Computed changes to a helical minibinder against a winged helix-turn-helix regulator from Paenibacillus

The site on this target poses a mixed chemical problem. One helix shows a cluster of basic side chains that call for negative partners. Beside it lies a greasy patch, built from that helix and a neighboring strand, that calls for nonpolar cover. At the edge, the chain's first residues offer small polar groups. A binder has to satisfy all three surfaces at once. The target is a winged helix-turn-helix transcriptional regulator from Paenibacillus, a member of a family that typically binds DNA. The binder is an 82-residue minibinder made of four helices.

Every structure and every ranking here is a computed estimate of interface quality, and no experiment stands behind any of them.

Target sequence: MLTQTVRKLERDGVVQRHITPTVPLSVEYSLTILGETLLQPMKELRQWGRENYTQVVEARVKYDSAYIPGSH

Starting binder sequence: SNKKKIIKEIISLMKDILSKIGDGKEAIKALDQLEEAVENGTISEEIIDKAEEALEKEAKKSKQGKLAKLLFYQIVIKLLQN

This is the structural model for those sequences.
Amino acid sequence: MLTQTVRKLERDGVVQRHITPTVPLSVEYSLTILGETLLQPMKELRQWGRENYTQVVEARVKYDSAYIPGSH
Amino acid sequence: SNKKKIIKEIISLMKDILSKIGDGKEAIKALDQLEEAVENGTISEEIIDKAEEALEKEAKKSKQGKLAKLLFYQIVIKLLQN
Repeated sequence: MLTQTVRKLERDGVVQRHITPTVPLSVEYSLTILGETLLQPMKELRQWGRENYTQVVEARVKYDSAYIPGSH
Repeated sequence: SNKKKIIKEIISLMKDILSKIGDGKEAIKALDQLEEAVENGTISEEIIDKAEEALEKEAKKSKQGKLAKLLFYQIVIKLLQN
């Protein structure tokens, strides 16, 4: 099934769809060469998240505590 | 809610991709656990790490596994936007 996410990735040249003319038709998705170049940067972003999640949550809590709608 | 819907949609696509691979069952099980955690708001680093580890194995074996790994990272990025 094609989702909006995969459609956008296909539009950007990150993912390609391949239809093999079998009976029934075989539909296959894969990363393009461009798409494969995204795996390492995304892994690095995941690693950043792992290392900094607690600090992000603390900052979010501090921000939310300083903003009190209707407190006056 | 829209973020949860999008994440669950991506997980469903990943499971469909992985179901066509003969040894994708471990990754599908990890994604089931992740999907439940997303729905219940009980996401943990352990659940994310288990899914990542299973998908790393699949990515080494096939191009479908590599696509599933990219989709997994889309989920992780959306979770950071909490």

In the starting model, binder helix 3 sets E45, D49 and E52 against target R46, with D49 and E52 also reaching R50. Binder helix 4 lays L67 on target Y29, L70 on L31, L39 and M42, and Y73 on M42, K43 and R46. Binder helix 1 touches target T5 through I10 and V6 through L13. In each trial, the parent is the best-ranked design so far.

1. Trial 1 makes two changes to the starting design, I6E in helix 1 and I48L in helix 3. The pair ranks higher than the parent, and both changes are carried forward. I6 has no lasting contact with the target, whereas E6 hydrogen-bonds to target T5. L48 still rests on target R46, as I48 did. A likely reason is that a polar side chain suits the threonine better than a greasy one, though the two changes are not separated.

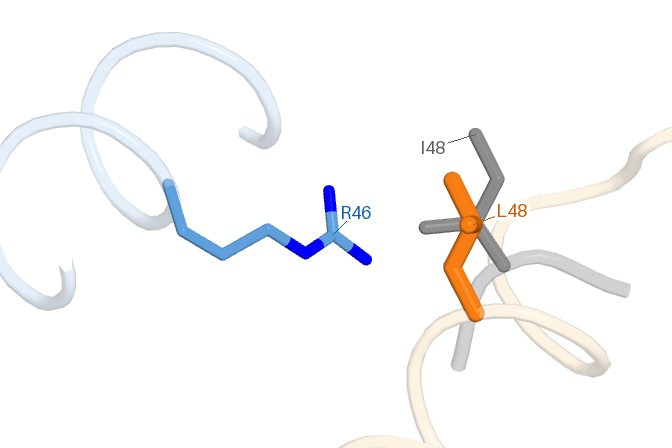
Close-up of I48L near target R46, with the old side chain gray, the new one orange and the target's residues blue. Only one of the repeated predictions is pictured each time, with dashes for its possible hydrogen bonds; some don't hold up in repeat predictions, and the text doesn't count them.

2. Trial 2 combines D49I and E52D, both in helix 3. Predicted affinity decreases sharply, and the parent stays. In the parent, D49 and E52 each form salt bridges with target R46 and R50; in the variant, the model settles on no reliable placement. D49I removes a negative charge that faces two arginines, which probably hurts. E52D keeps its charge on a shorter side chain, and its share of the loss is unknown.

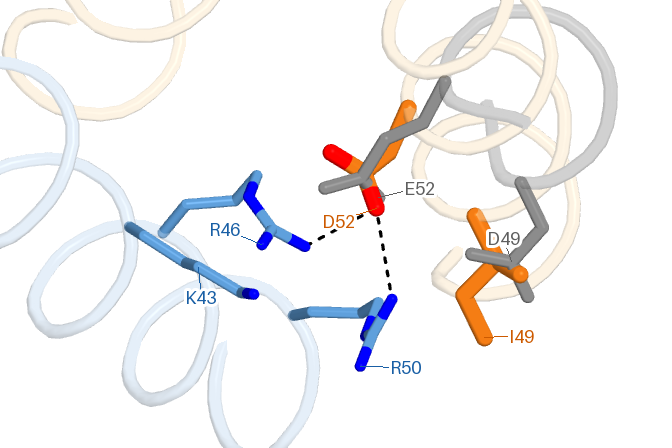
Close-up of E52D and D49I with target K43, R46 and R50.

3. Trial 3 tests Q74I and K78M, both in helix 4. Computed binding is essentially unchanged, and the parent is kept. Q74 packs against target T5, and I74 covers T5 and also L9. K78 only grazes T5, and M78 loses even that, while L80 gives up its contact with target L45. The extra nonpolar contact at position 74 may offset these small losses.

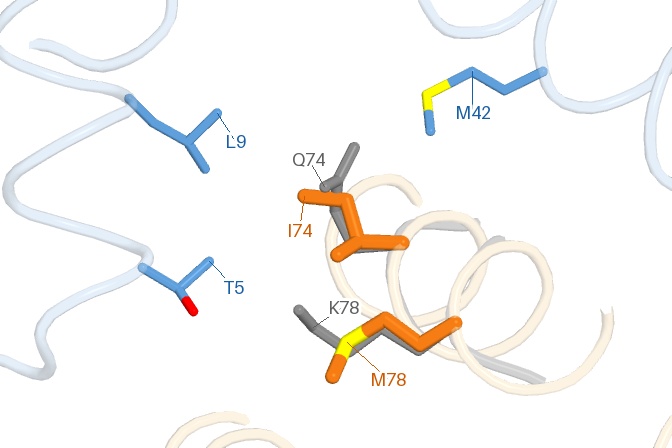
Close-up of Q74I and K78M with target T5, L9 and M42.

4. Trial 4 pairs D49P in helix 3 with L80M in helix 4. The double change is predicted to weaken binding severely, so neither is kept. D49 supplies salt bridges to target R46 and R50. L80 packs against L45 and Y53, and its backbone hydrogen-bonds to R60. No dependable interface remains in the model. Proline both removes the charge at position 49 and tends to disrupt a helix, a probable cause, but L80M is not tested alone.

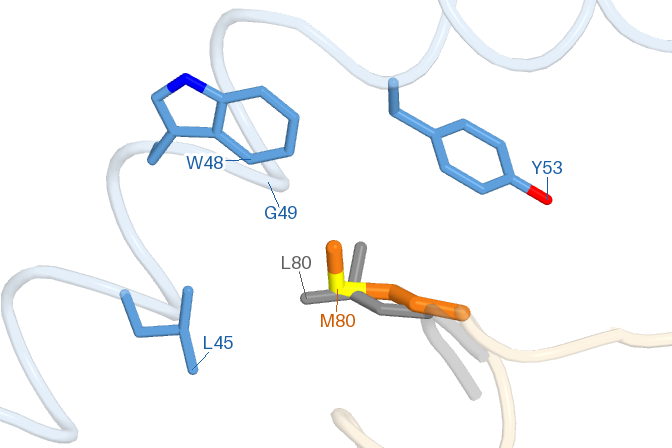
Close-up of L80M with target L45, W48, G49 and Y53.

5. Trial 5 joins L48E in helix 3 to K66A in helix 4. The variant ranks far lower, and the parent is unchanged. L48 lies against target R46, and K66 lies along L39; neither contact can be placed with confidence afterward. A glutamate near an arginine looks reasonable on charge alone, so the contacts do not explain the size of the drop or say which change causes it.

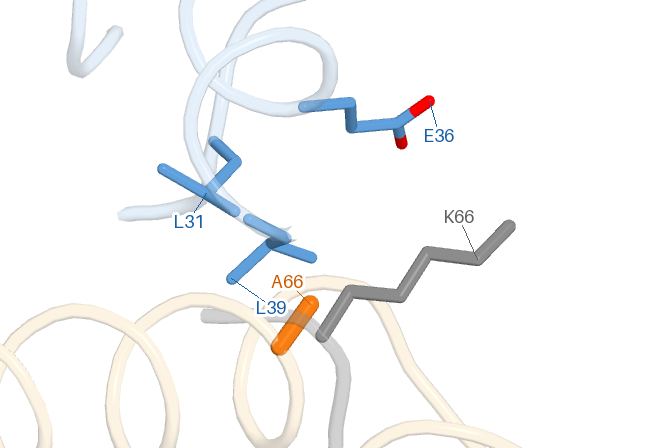
Close-up of K66A with target L31, E36 and L39.

6. Trial 6 changes L71Q and K78R, both in helix 4. Computed binding goes down steeply, and the parent stays. L71 makes only light contact with target V6 and L9, and K78 brushes T5. The variant gives no trustworthy placement for either. K78R keeps the positive charge, while L71Q puts a polar group beside two nonpolar residues, which is the more plausible source of trouble, though unproven.

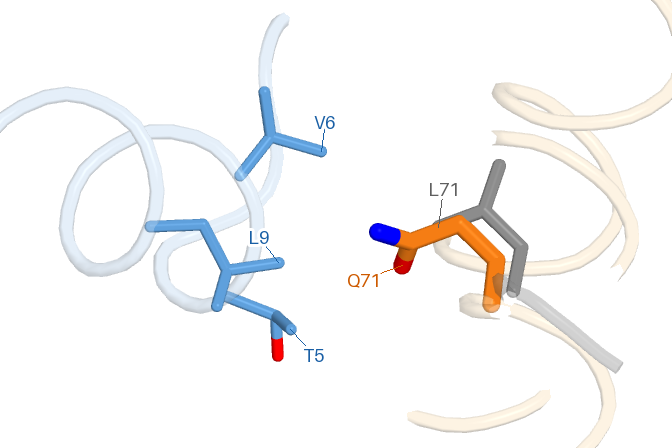
Close-up of L71Q with target T5, V6 and L9.

7. Trial 7 introduces L13P in helix 1 and Y73R in helix 4. Together they are expected to reduce affinity greatly, and neither is carried forward. L13 lightly touches target V6, while Y73 covers M42, K43 and R46. The modelled interface is lost. Y73R sets a positive charge beside two others, a likely penalty, but a proline within helix 1 could also be responsible.

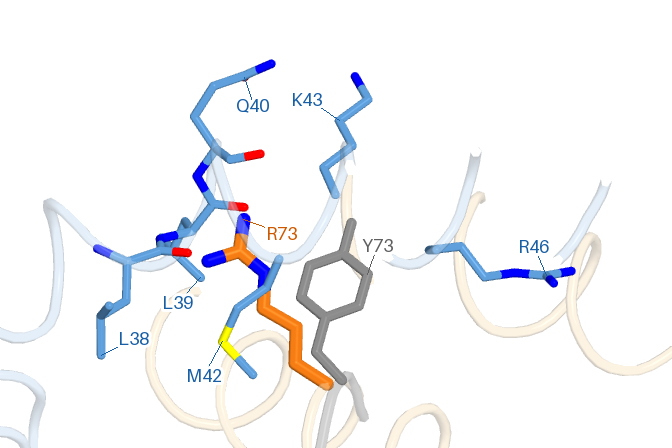
Close-up of Y73R, laid onto the earlier design's pose, with target L38, L39, Q40, M42, K43 and R46.

8. Trial 8 makes E35D in helix 2 and L70N in helix 4. The result ranks far below the parent, which remains in place. E35 has no lasting target contact, and E35D preserves its charge. L70, by contrast, sits on target L31, L39 and M42, and the variant has no reliable interface. Asparagine is a poor match for that greasy trio, so L70N is the likelier cause, although the pair is not split.

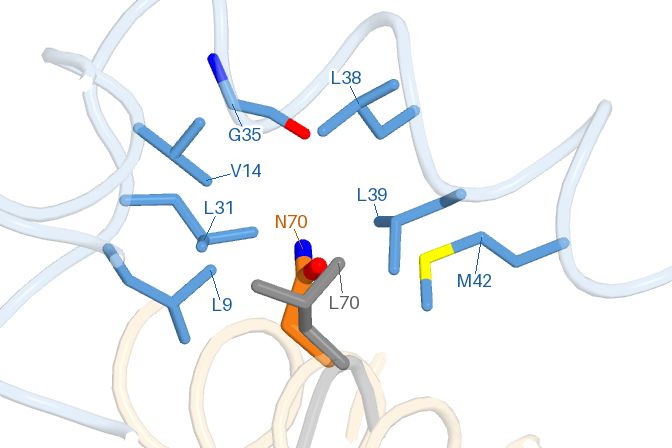
Close-up of L70N, laid onto the earlier design's pose, with target L9, V14, L31, G35, L38, L39 and M42.

9. Trial 9 brings together E6Q in helix 1, E52Q in helix 3 and L70R in helix 4. Predicted affinity falls by a wide margin, and all three are dropped. The parent has E6 bonded to target T5, E52 bridging R46 and R50, and L70 on L31, L39 and M42. None of this survives as a confident model. The changes remove two negative charges and bury a positive one against nonpolar residues; any of them could contribute.

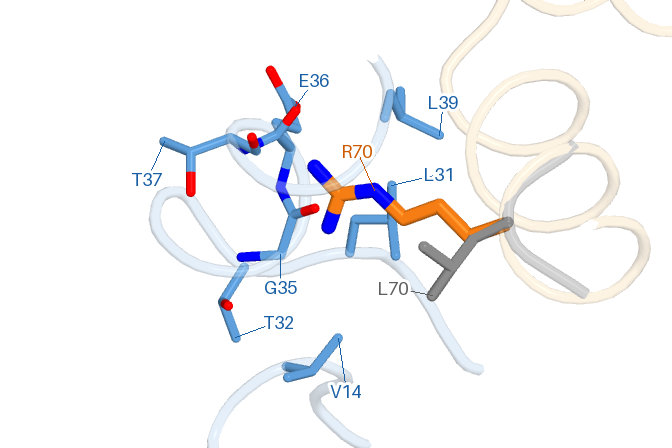
Close-up of L70R, laid onto the earlier design's pose, with target V14, L31, T32, G35, E36, T37 and L39.

10. Trial 10 sets K66A beside K78M, both in helix 4. Computed binding drops heavily, and the parent holds. Here the interface is still modelled clearly. A66 shifts from target L39 to L31, and M78 loses the faint touch on T5. New contacts appear as well: K63 bridges E36, and L67 reaches V15 and S30. Since K78M also sits in the level pair of trial 3, suspicion falls on K66A, perhaps because alanine is too short to cover L39.

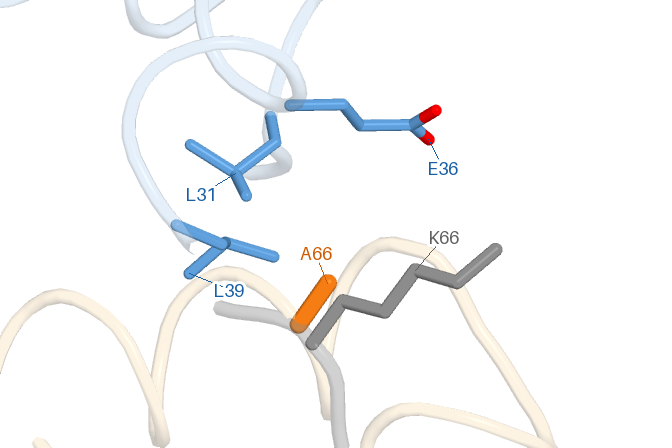
Close-up of K66A with target L31, E36 and L39.

11. Trial 11 alters three helix 4 positions: Q74I, V76E and I77F. The set is predicted to weaken binding markedly, and the parent is retained. Q74 packs on target T5, V76 on R46 and I77 on L45, but the variant yields no settled arrangement. Q74I also appears in the level pair of trial 3, which points toward V76E or I77F. Glutamate near R46 seems favorable on charge, so the contacts leave the loss unexplained.

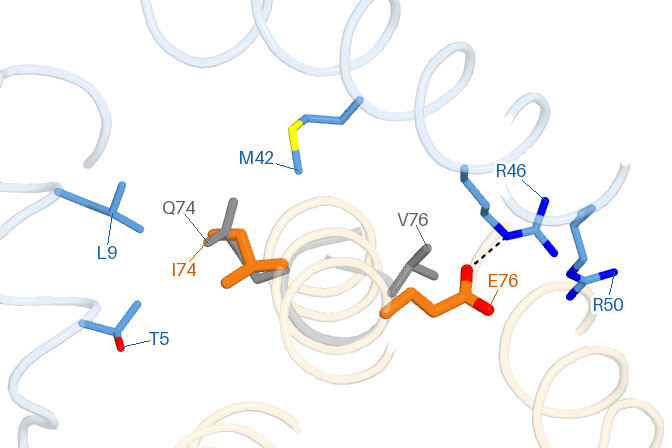
Close-up of Q74I and V76E with target T5, L9, M42, R46 and R50.

12. Trial 12 pairs L67R with L80F in helix 4. The variant ranks much lower, and neither change is adopted. L67 covers target Y29 and L31; L80 packs on L45 and Y53 while its backbone bonds to R60. Both sets of contacts become uncertain. L67R replaces a greasy side chain with a charged one over a largely nonpolar patch, a reasonable explanation, but the part played by L80F is not isolated.

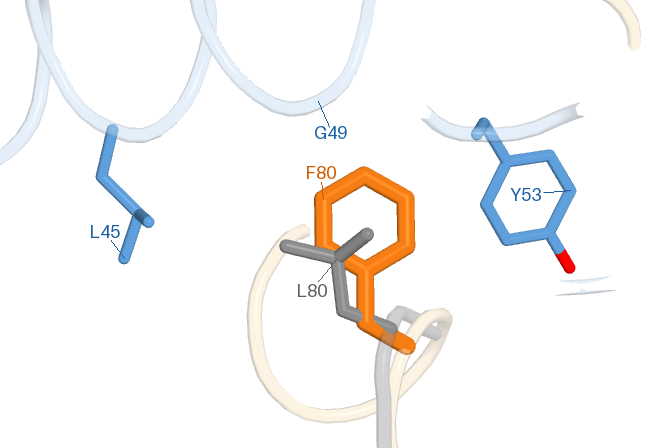
Close-up of L80F, laid onto the earlier design's pose, with target L45, G49 and Y53.

13. Trial 13 makes E9R and I10L, neighbors in helix 1. Predicted affinity increases, and both changes join the parent. R9 grazes target T3 just as E9 does, and L10 stays on T5 as I10 does. The gains lie elsewhere: the E6 side chain now also bonds to the backbone of target Q4 and T5, and Q74 reaches M42. The changed residues' own contacts barely differ, so they do not show why the pair helps.

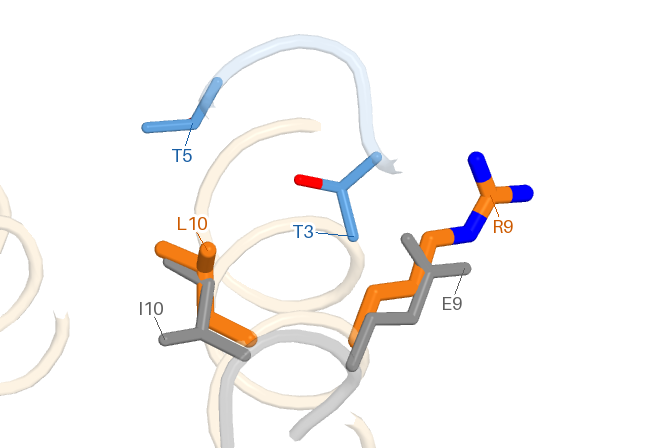
Close-up of I10L and E9R with target T3 and T5.

14. Trial 14 applies E6I and L10I in helix 1. Computed binding goes down by a large amount, and the parent stays. I6 loses every hydrogen bond that E6 makes to target Q4 and T5, and I10 touches T5 only weakly. Q74 also leaves M42. New contacts from L13 to V6, E56 to K43 and K63 to S30 do not compensate. Losing the polar partner at position 6 is a probable reason, with L10I possibly adding to it.

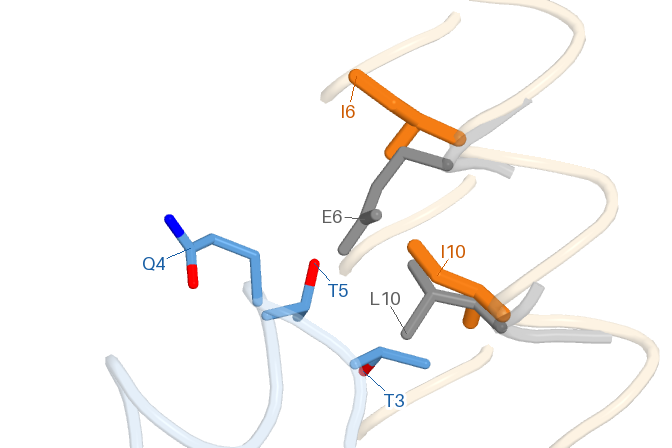
Close-up of E6I and L10I with target T3, Q4 and T5.

15. Trial 15 tries E45F and L48Q in helix 3. The pair ranks about level with the parent, which is kept. E45 forms a salt bridge with target R46, while F45 packs on G49, R50 and Y53. Q48 trades L48's packing on R46 for a hydrogen bond to it. E52 loses its bridge to R50, and Q74 leaves M42. Aromatic contact with Y53 may make up for the lost charge pairing.

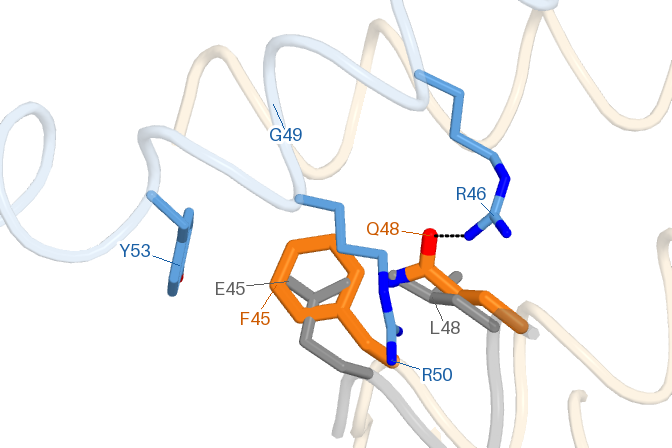
Close-up of E45F and L48Q with target R46, G49, R50 and Y53.

16. Trial 16 combines E6D and L10M in helix 1 with K63E in helix 4. The trio is expected to reduce affinity strongly, and none is carried forward. D6 holds none of E6's hydrogen bonds to target Q4 and T5, while M10 still packs on T5. E63 comes near target E36, although K66 now bridges that residue. Aspartate has the same charge as glutamate but is shorter, which may cost it the contact; like charges at position 63 could also matter.

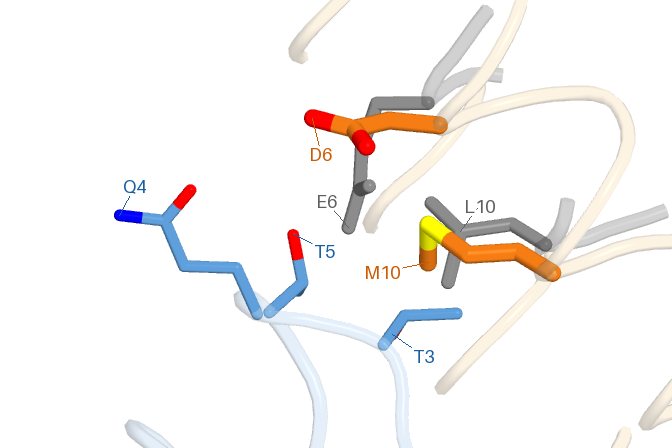
Close-up of E6D and L10M with target T3, Q4 and T5.

17. Trial 17 makes L13F in helix 1 with Q64K and K69L in helix 4. Together they are predicted to strengthen binding, and all three enter the parent. L13 lightly touches target M1 and V6, whereas F13 packs on V6 and Y29. K64 gains a salt bridge with E28, and L69 remains on L39. E6 also bonds to T3, E56 to K43, and K66 lies against E36. Better matching of size and charge plausibly helps, but no single change can be credited.

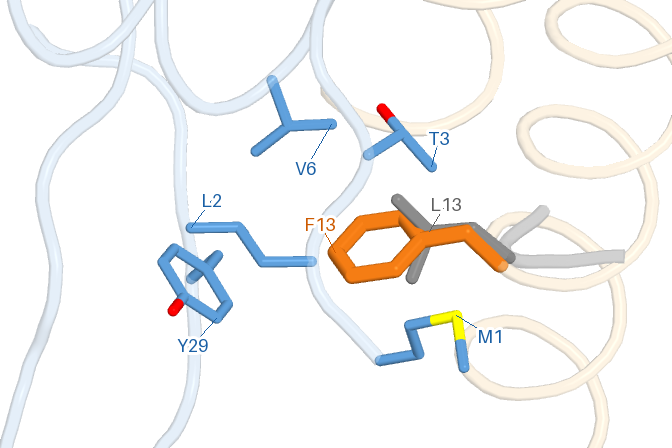
Close-up of L13F with target M1, L2, T3, V6 and Y29.

18. Trial 18 pairs E45F in helix 3 with K66A in helix 4. The variant ranks lower, and the parent remains. F45 gives up the salt bridge to target R46 and packs on R50 and Y53. A66 leaves E36 and L39 for L31. L48 also loses R46, and E52 loses its bridge to R50. E45F belongs to the level pair of trial 15, so the short alanine at position 66 is again the likelier weakness.

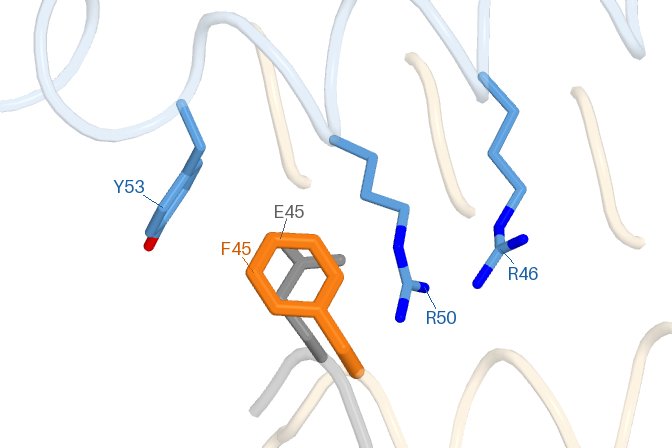
Close-up of E45F with target R46, R50 and Y53.

19. Trial 19 makes K78S and L80W in helix 4. Computed binding stays about where it was, and the parent is not replaced. S78 loses K78's hydrogen bond and packing on target T5. W80 spreads over W48, G49, Y53 and V56, and its backbone keeps the bond to R60. The larger aromatic surface may balance what is lost at T5.

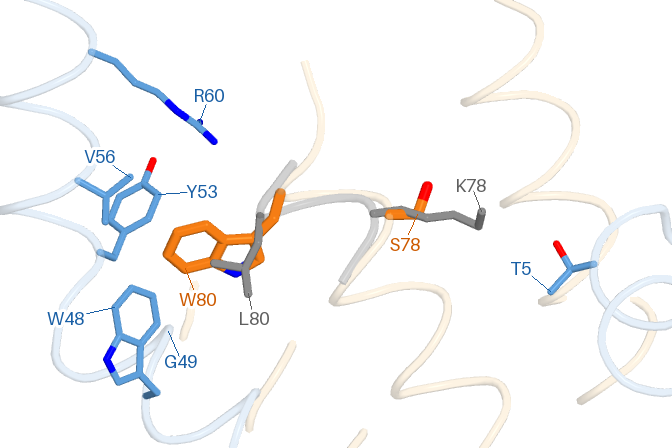
Close-up of L80W and K78S with target T5, W48, G49, Y53, V56 and R60.

The best-ranked design overall is therefore the one from trial 17. It carries I6E, E9R, I10L, L13F, I48L, Q64K and K69L, and its predicted affinity is far above that of the starting design.

Final binder sequence: SNKKKEIKRLISFMKDILSKIGDGKEAIKALDQLEEAVENGTISEEILDKAEEALEKEAKKSKKGKLALLLFYQIVIKLLQN

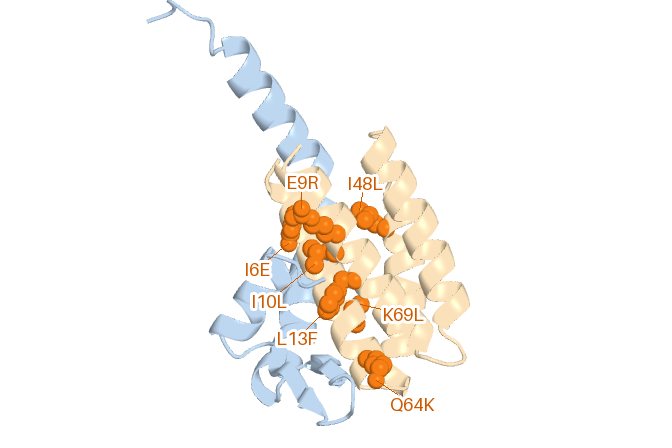
The whole final complex, with the target pale blue, the binder pale orange and the side chains that differ from the start as orange spheres.

What this target wants, as far as the predictions go, follows its three surfaces. Against the basic helix with K43, R46 and R50, they favor negative side chains at binder positions 49 and 52. Every replacement there falls in a losing combination, even E52D, which keeps the charge. Position 45 is more tolerant, since phenylalanine holds level in one pair.

Against the greasy patch of Y29, L31, L39 and M42, the predictions favor leucine at 67 and 70 and tyrosine at 73. Polar or charged replacements at these positions appear only in variants that rank far lower. K66 deserves equal care: K66A loses in all three of its pairings, which is the most consistent signal here, and suggests that a long side chain is needed over L39.

At the target's first residues, the predictions favor glutamate at position 6, where isoleucine, glutamine and aspartate all sit in losing sets, and leucine at position 10. Phenylalanine at 13 and lysine at 64, facing E28, belong to a winning set but are untested alone. Positions 74, 78 and 80 accept some changes, though not every one. The things to avoid are proline within the contact helices, positive charge near K43 and R46, and polar groups over the nonpolar patch. Because most changes are tried in company, these remain leads to test one at a time.